# Nanobody variants against a Sel1 repeat protein

The target is a Sel1 repeat family protein from Alphaproteobacteria.

Target sequence: MAKLEVKYIEKHLKSADAGVADDQFRAGLLYSTGEGVPQDLVTAHKWFNLAAMNGIEEARENRAEISLDMSAQEIAKAQKLAREWIMGR

Starting nanobody: EVQLVESGGGLVQPGGSLRLSCAASGFTSSTLHSIGWVRRAPGKGEELVAYIIPAIGKTWYADSVKGRFTISADISKNTAYLQMNSLRVEDTAVYYCARLRLPLPSIEGIAYWGQGTLVTVSS

Modelled complex:
Amino acid sequence: MAKLEVKYIEKHLKSADAGVADDQFRAGLLYSTGEGVPQDLVTAHKWFNLAAMNGIEEARENRAEISLDMSAQEIAKAQKLAREWIMGR
Amino acid sequence: EVQLVESGGGLVQPGGSLRLSCAASGFTSSTLHSIGWVRRAPGKGEELVAYIIPAIGKTWYADSVKGRFTISADISKNTAYLQMNSLRVEDTAVYYCARLRLPLPSIEGIAYWGQGTLVTVSS
């Protein structure tokens, strides 16, 4: 089984936090699959939200897919985290 | 309409190679964000053989094929490939391309399935 390198993950997560849409999408994928980070669907949903807002259309589909495994409270938390991320810039 | 079309199957001798292709169409976005190959041997259940998530550079292989099969993708052609080397008789199966559902690529997740391509490994 191939593993993702720590430096690769750190690079793309830093870039996502800097607002790079493609890396926000990658962050969503990393957190949703648990590859290189512990799986966290709330964090994944947040990153797919931000990526979609920045024009990554694929993020809308992925967000919908993981939402099927999330409670309404988890989704609300993810939406709140996305708003807080935007407001804190 | 989402469609996955496999090609490249056939009859090959043990030790031989084949390359399977999966052309994807009809998705609202990239169809290659979670694409895999599932095989079904005669009289047996389904086995997830390999998958790829091109956007994060992730590939995965079942232990039964690790070191012999290589999955890859060409996003510009919306196509995934399975290079199968050092084929064995036990690799004989119908191979299906599948779009695997997040959060965890798996057979139990939602997928769009192709109609399959037969690979026969025989002397």

All structures and binding outcomes described here are computed predictions, not measurements.

## CDR2 and the edge of CDR1

Y51I, in CDR2 of the starting nanobody (each chain is numbered sequentially), is predicted to be strongly deleterious. Y51 only grazes target E35, yet with isoleucine the binder cannot be placed reliably on the target. So faint a contact does not explain the loss. The starting sequence remains the working design.

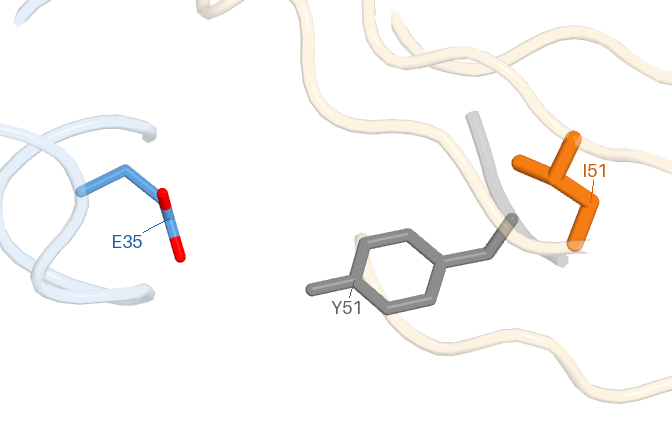
Y51I beside target E35, with the old side chain in gray, the new one in orange and the target in blue. Here and below, any dashes link polar atoms that lie close in one sampled model; the text follows the consensus of the predictions, so the two can differ.

I56P/I110A gives a much poorer predicted binder, with no dependable model of the complex. I56 in CDR2 lies against target R26, L29 and L30, and its backbone hydrogen-bonds to Y8, whereas I110 in CDR3 has no lasting contact. Proline offers less hydrophobic surface and constrains the backbone, making I56P the likelier cause, although it is not tested alone.

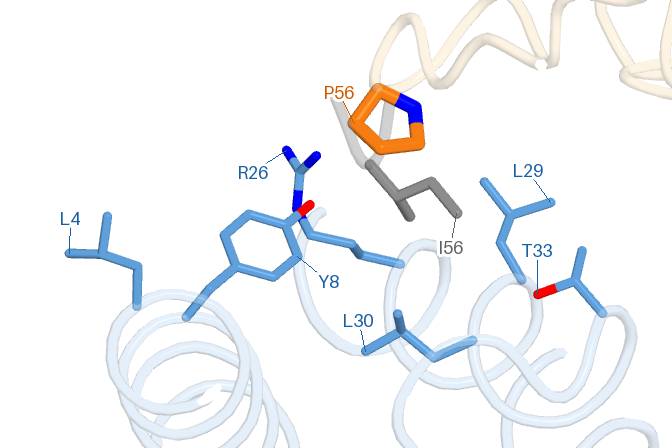
I56P among target L4, Y8, R26, L29, L30 and T33.

The CDR1 mutation T28H is predicted to be neutral. T28 brushes target E61, while histidine rests against target E57, and binder H33 gains contact with E58. The added packing brings no evident advantage, and the mutation is not kept.

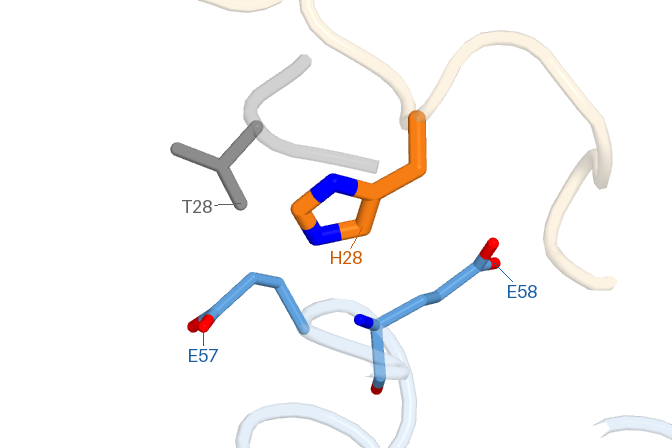
T28H near target E57 and E58, with the earlier binder overlaid on the new pose.

## The loops facing the target helices

S30I/I53E/R99Y changes all three CDRs and is predicted to destabilize the complex greatly. Binder S30 only skims target E58, as I53 does target L29 and T33, but R99 forms salt bridges with E61 and E65. The variant has no reliable pose. Removing a positive charge and adding a negative one may suit this acidic surface poorly, though the individual effects cannot be separated.

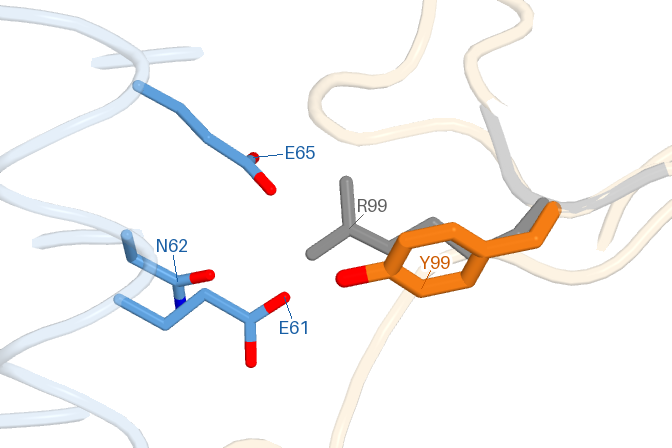
R99Y overlaid on the earlier pose, with target E61, N62 and E65.

With I56T/P103Y, the nanobody is predicted to bind far more weakly, and its position on the target becomes uncertain. Threonine reduces the hydrophobic surface that I56 presents to target L29 and L30. In CDR3, tyrosine puts a large ring where P103 fits against target S32, L41 and D69. Lost packing, crowding or both could be responsible.

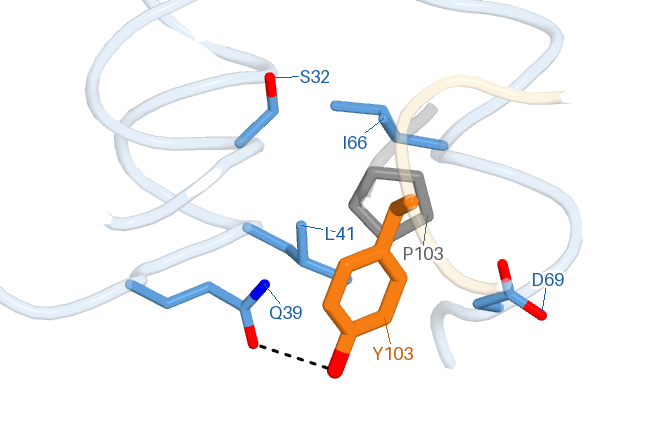
P103Y with target S32, Q39, L41, I66 and D69.

A55V/R99S is a much poorer predicted binder and yields no trustworthy pose. A55 in CDR2 sits against target F25 and hydrogen-bonds through its backbone to R26, a close approach that may leave little room for valine. Serine at binder position 99 cannot form the salt bridges to target E61 and E65. Either mutation may contribute.

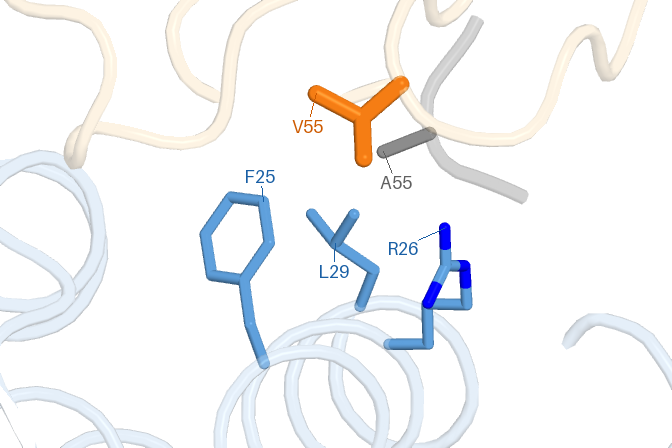
A55V overlaid on the earlier pose, with target F25, R26 and L29.

I53S/R99H is predicted to be neutral and is not carried forward. Neither new side chain keeps a steady contact, so the light touch of I53 and both R99 salt bridges disappear. The binder shifts, losing the hydrogen bonds from H33 to target N62 and from the L102 backbone to E65, along with I56 packing against R26. Binder T28 now hydrogen-bonds with target E57 and E58, which may compensate. R99 is thus dispensable in at least this pose.

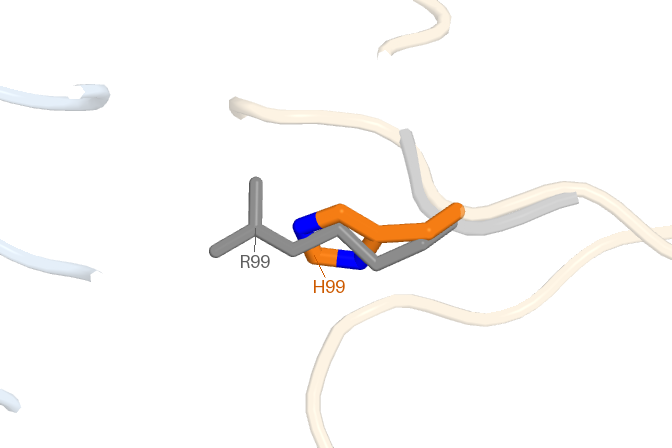
R99H with the earlier binder overlaid on the new pose and no target residue near enough to draw.

## CDR1 and the acidic helix

The single CDR1 mutation H33T is predicted to stabilize the complex greatly. Histidine packs against and hydrogen-bonds to target N62; threonine keeps both interactions and adds a hydrogen bond to E58. Binder T28 and the S29 backbone also gain hydrogen bonds to target E61, and S29 meets target E57, although R99 loses its salt bridge to E61. The smaller polar side chain probably lets CDR1 settle more closely along the helix. This variant becomes the working design.

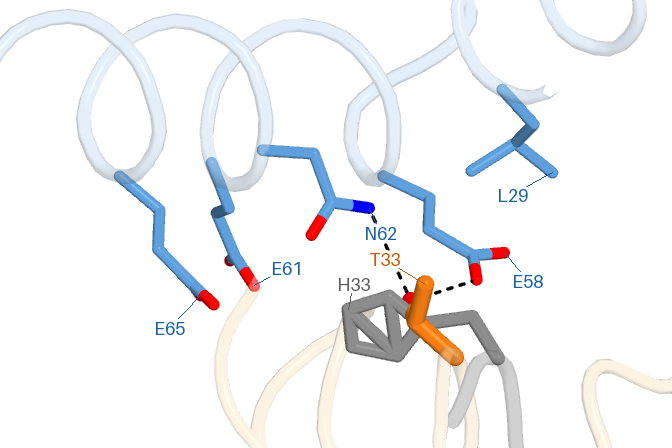
H33T with target L29, E58, E61, N62 and E65.

On this background, T28V is predicted to be deleterious. Valine resembles threonine in shape but lacks the hydroxyl that bonds to target E61, and it only grazes target E57. Backbone hydrogen bonds from binder S29 to E61 and from I56 to Y8 also disappear, while P103 gains contact with target I66. A polar group appears useful at this edge of CDR1, and T28 stays.

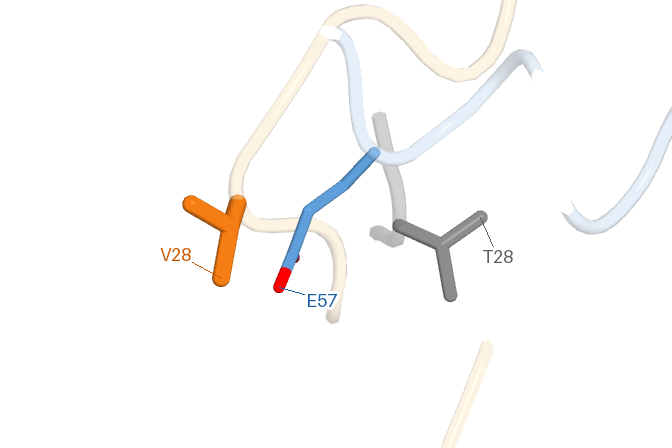
T28V near target E57, with the earlier binder overlaid on the new pose.

## The surfaces around target D69 and E35

G57E/P103T is a better predicted binder and becomes the working design. In CDR2, glutamate lies against target Y8, which glycine scarcely reached. In CDR3, T103 retains proline's contact with target L41, packs against I66, and adds hydrogen bonds to D69 and, through its backbone, Q39. Neighboring L102 gains packing with target L29, S32 and T33. Threonine's methyl and hydroxyl groups plausibly suit this mixed surface, but neither mutation is isolated.

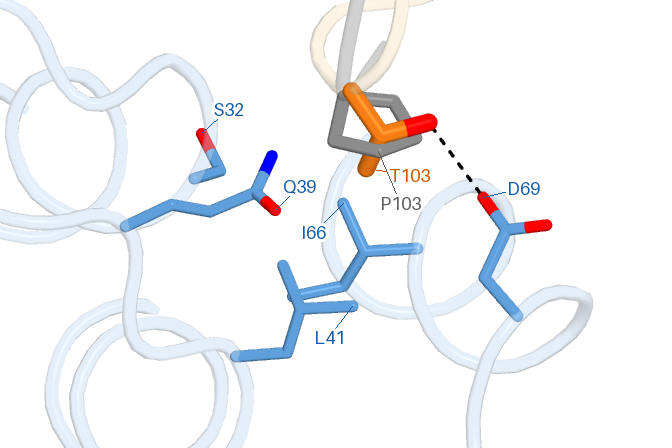
P103T with target S32, Q39, L41, I66 and D69.

S29Y/Y51R/R101H is predicted to bind far more weakly, and no reliable complex emerges. Binder S29 lies close against target E57, E58 and E61, where a rigid ring may fit poorly. Histidine at CDR3 position 101, being mostly uncharged, is unlikely to preserve arginine's salt bridge to target D69. The slight contact between Y51 and target E35 says little about the part played by Y51R.

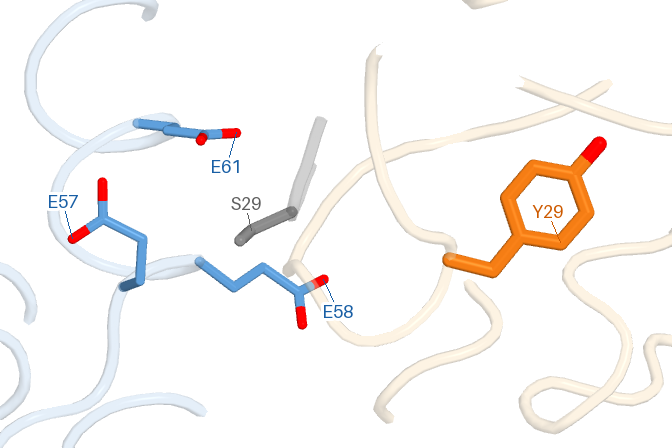
S29Y overlaid on the earlier pose, with target E57, E58 and E61.

The CDR2 pair Y51N/K58N is predicted to be neutral and is not retained. N51 loses the faint contact with target E35, and N58 gives up lysine's salt bridge to E35 while resting against that residue and L4. Binder I53 gains contact with target T33 as I56 loses contact with E35. Neither the tyrosine ring nor this salt bridge appears essential here.

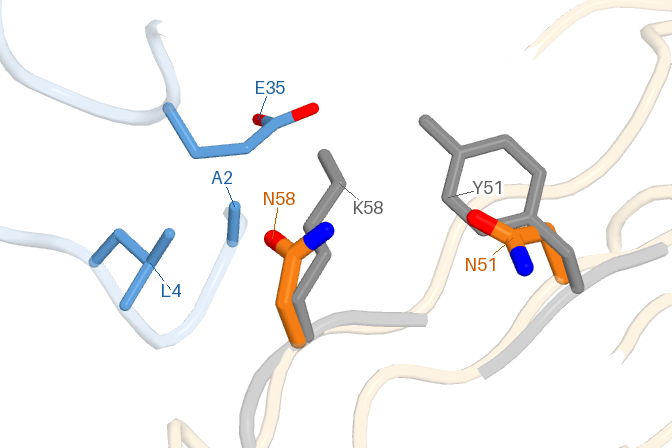
Y51N and K58N with target A2, L4 and E35.

T28V/L100Q/R101Y is predicted to destabilize the complex severely, leaving the pose unresolved. It removes the groups behind two polar interactions, the hydrogen bond from binder T28 to target E61 and the salt bridge from R101 to D69. L100 only brushes target E65. T28V was already unfavorable alone, and losing the arginine may add to that cost.

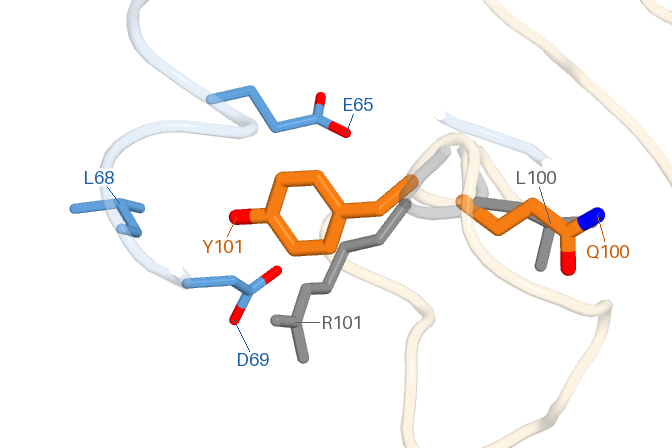
L100Q and R101Y overlaid on the earlier pose, with target E65, L68 and D69.

## The acidic helix and the E35 loop

T33L/T59F makes the nanobody a much poorer predicted binder. Leucine cannot reproduce the hydrogen bonds from binder T33 to target E58 and N62, and it hardly reaches N62. Binder S30 loses its hydrogen bonds to target E61, and T31 replaces S29 against E58. CDR2 position 59 only skims the target's N-terminus with either side chain, so the contacts point toward T33L without proving it.

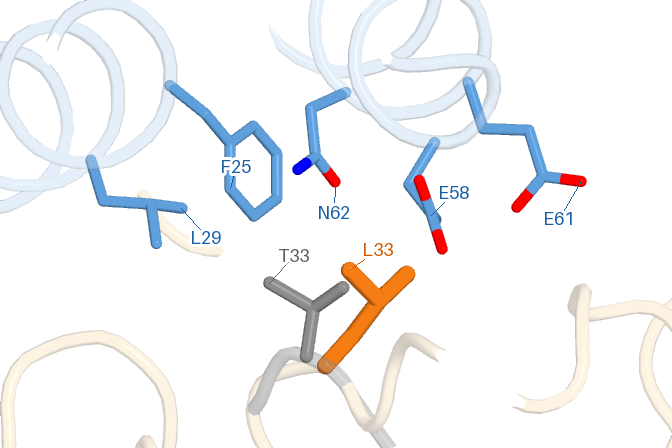
Binder T33L with target F25, L29, E58, E61 and N62.

S29K/K58S/P105L is predicted to bind more tightly and becomes the working design. K29 keeps serine's contacts with target E57 and E58 and its backbone bond to E61, adding packing against E61 and a positive charge near all three glutamates. S58 replaces the salt bridge to target E35 with a hydrogen bond, and binder Y51 forms another. In CDR3, L105 reaches target T33 and E35, where proline had no stable contact. The benefit could arise in any of the three loops.

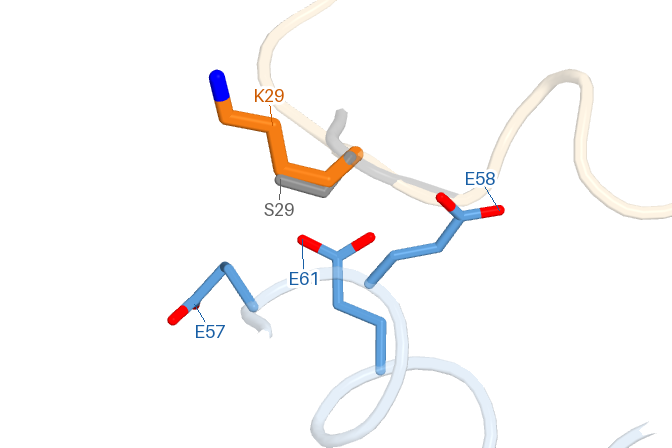
S29K with target E57, E58 and E61.

K29S/S58A/L100P is predicted to be neutral, and the working design is unchanged. S29 loses packing against target E61 but keeps the backbone bond, A58 touches E35 without a hydrogen bond, and P100 gives up a marginal contact with E65. Binder T28 gains a hydrogen bond to target E61, while I56 replaces L105 against E35. These exchanges may offset one another, and they suggest that K29 and S58 are replaceable.

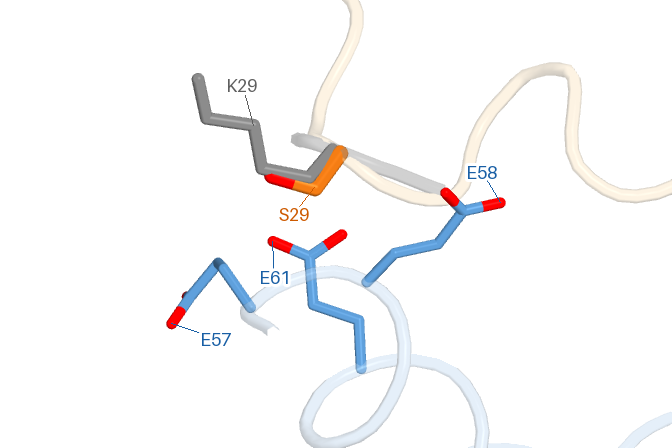
K29S with target E57, E58 and E61.

I53Y/R99K is predicted to be strongly deleterious. Lysine preserves the salt bridge to target E65 but loses arginine's hydrogen bond to N62. Tyrosine keeps isoleucine's contact with target T33 and extends to E35, while binder L105 loses contact with both. The larger ring may displace L105, although its effect cannot be separated from that of R99K.

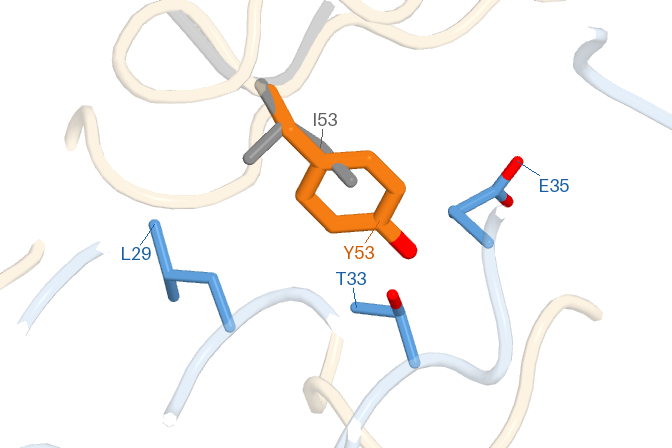
I53Y with target L29, T33 and E35.

The CDR1 variant K29S/T33Q/S34V is predicted to bind more weakly. Q33 still hydrogen-bonds to target N62 but not to E58, S29 retains only its packing against E58, and binder position 34 makes no steady contact before or after. Binder A55 also loses contact with target F25, and R99 its bond to N62. Since K29S was tolerated in another combination, the longer side chain at position 33 is a plausible cause, though S34V could act indirectly.

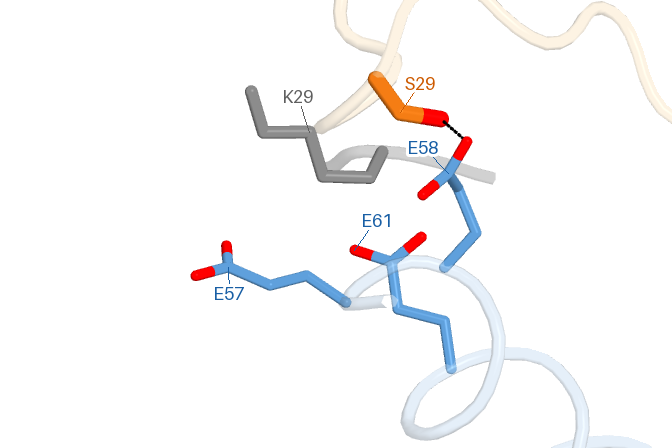
K29S beside target E57, E58 and E61.

Y51D/E57S, in CDR2, is a much poorer predicted binder and cannot be placed with confidence. In the working design, Y51 hydrogen-bonds to target E35, whereas binder E57 only grazes Y8. Aspartate would remove that bond and bring a like charge toward E35, which may explain the result, although a contribution from E57S is not excluded.

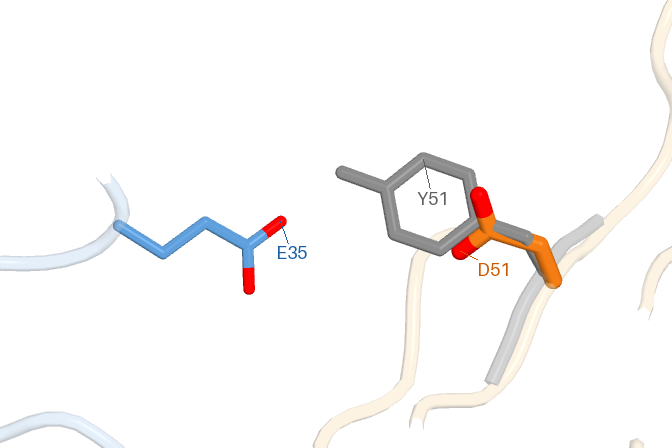
Y51D overlaid on the earlier pose, with target E35.

## The interface as a whole

The best design overall carries S29K/H33T/G57E/K58S/P103T/P105L. It is a much better predicted binder than the starting nanobody, and its interface is modelled with confidence.

Final sequence: EVQLVESGGGLVQPGGSLRLSCAASGFTKSTLTSIGWVRRAPGKGEELVAYIIPAIESTWYADSVKGRFTISADISKNTAYLQMNSLRVEDTAVYYCARLRLTLLSIEGIAYWGQGTLVTVSS

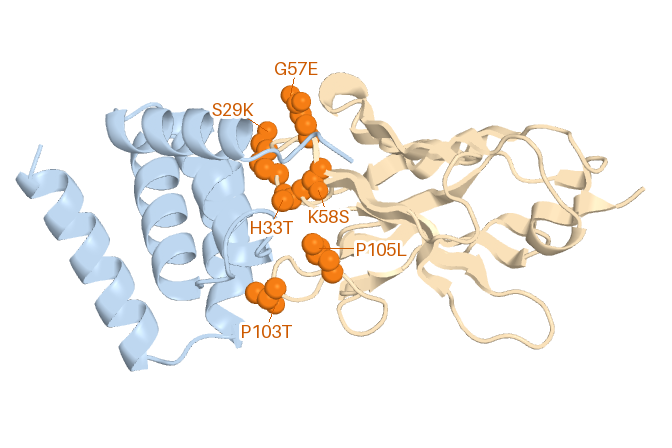
The final complex, with the target in pale blue, the binder in pale orange and the side chains that differ from the start as orange spheres.

Along the target's acidic helix, the predictions favor a polar CDR1 that can approach closely. The clearest preference is threonine at binder position 33, bonding to target E58 and N62. Histidine is much poorer there, and variants containing leucine or glutamine also lose ground. Binder S30 and the backbone of position 29, with lysine or serine as its side chain, engage target E61, and position 28 favors threonine over valine.

In CDR3, the favored design pairs R99 with target E65 and R101 with D69, while T103 combines packing with hydrogen bonds to Q39 and D69. Nonpolar contact comes from a small A55 against target F25, I56 against L29 and L30, L102 against L29, F48 and I66, and I53 and L105 against target T33. Hydroxyl groups at binder positions 51 and 58 meet target E35, although position 58 accepts several side chains.

The predictions argue against isoleucine at binder position 51. Less certainly, because these mutations occur only in combinations, they also disfavor acidic residues at 51 or 53, aromatic rings at 29, 53 or 103, added bulk at 55, and the loss of I56 or R101.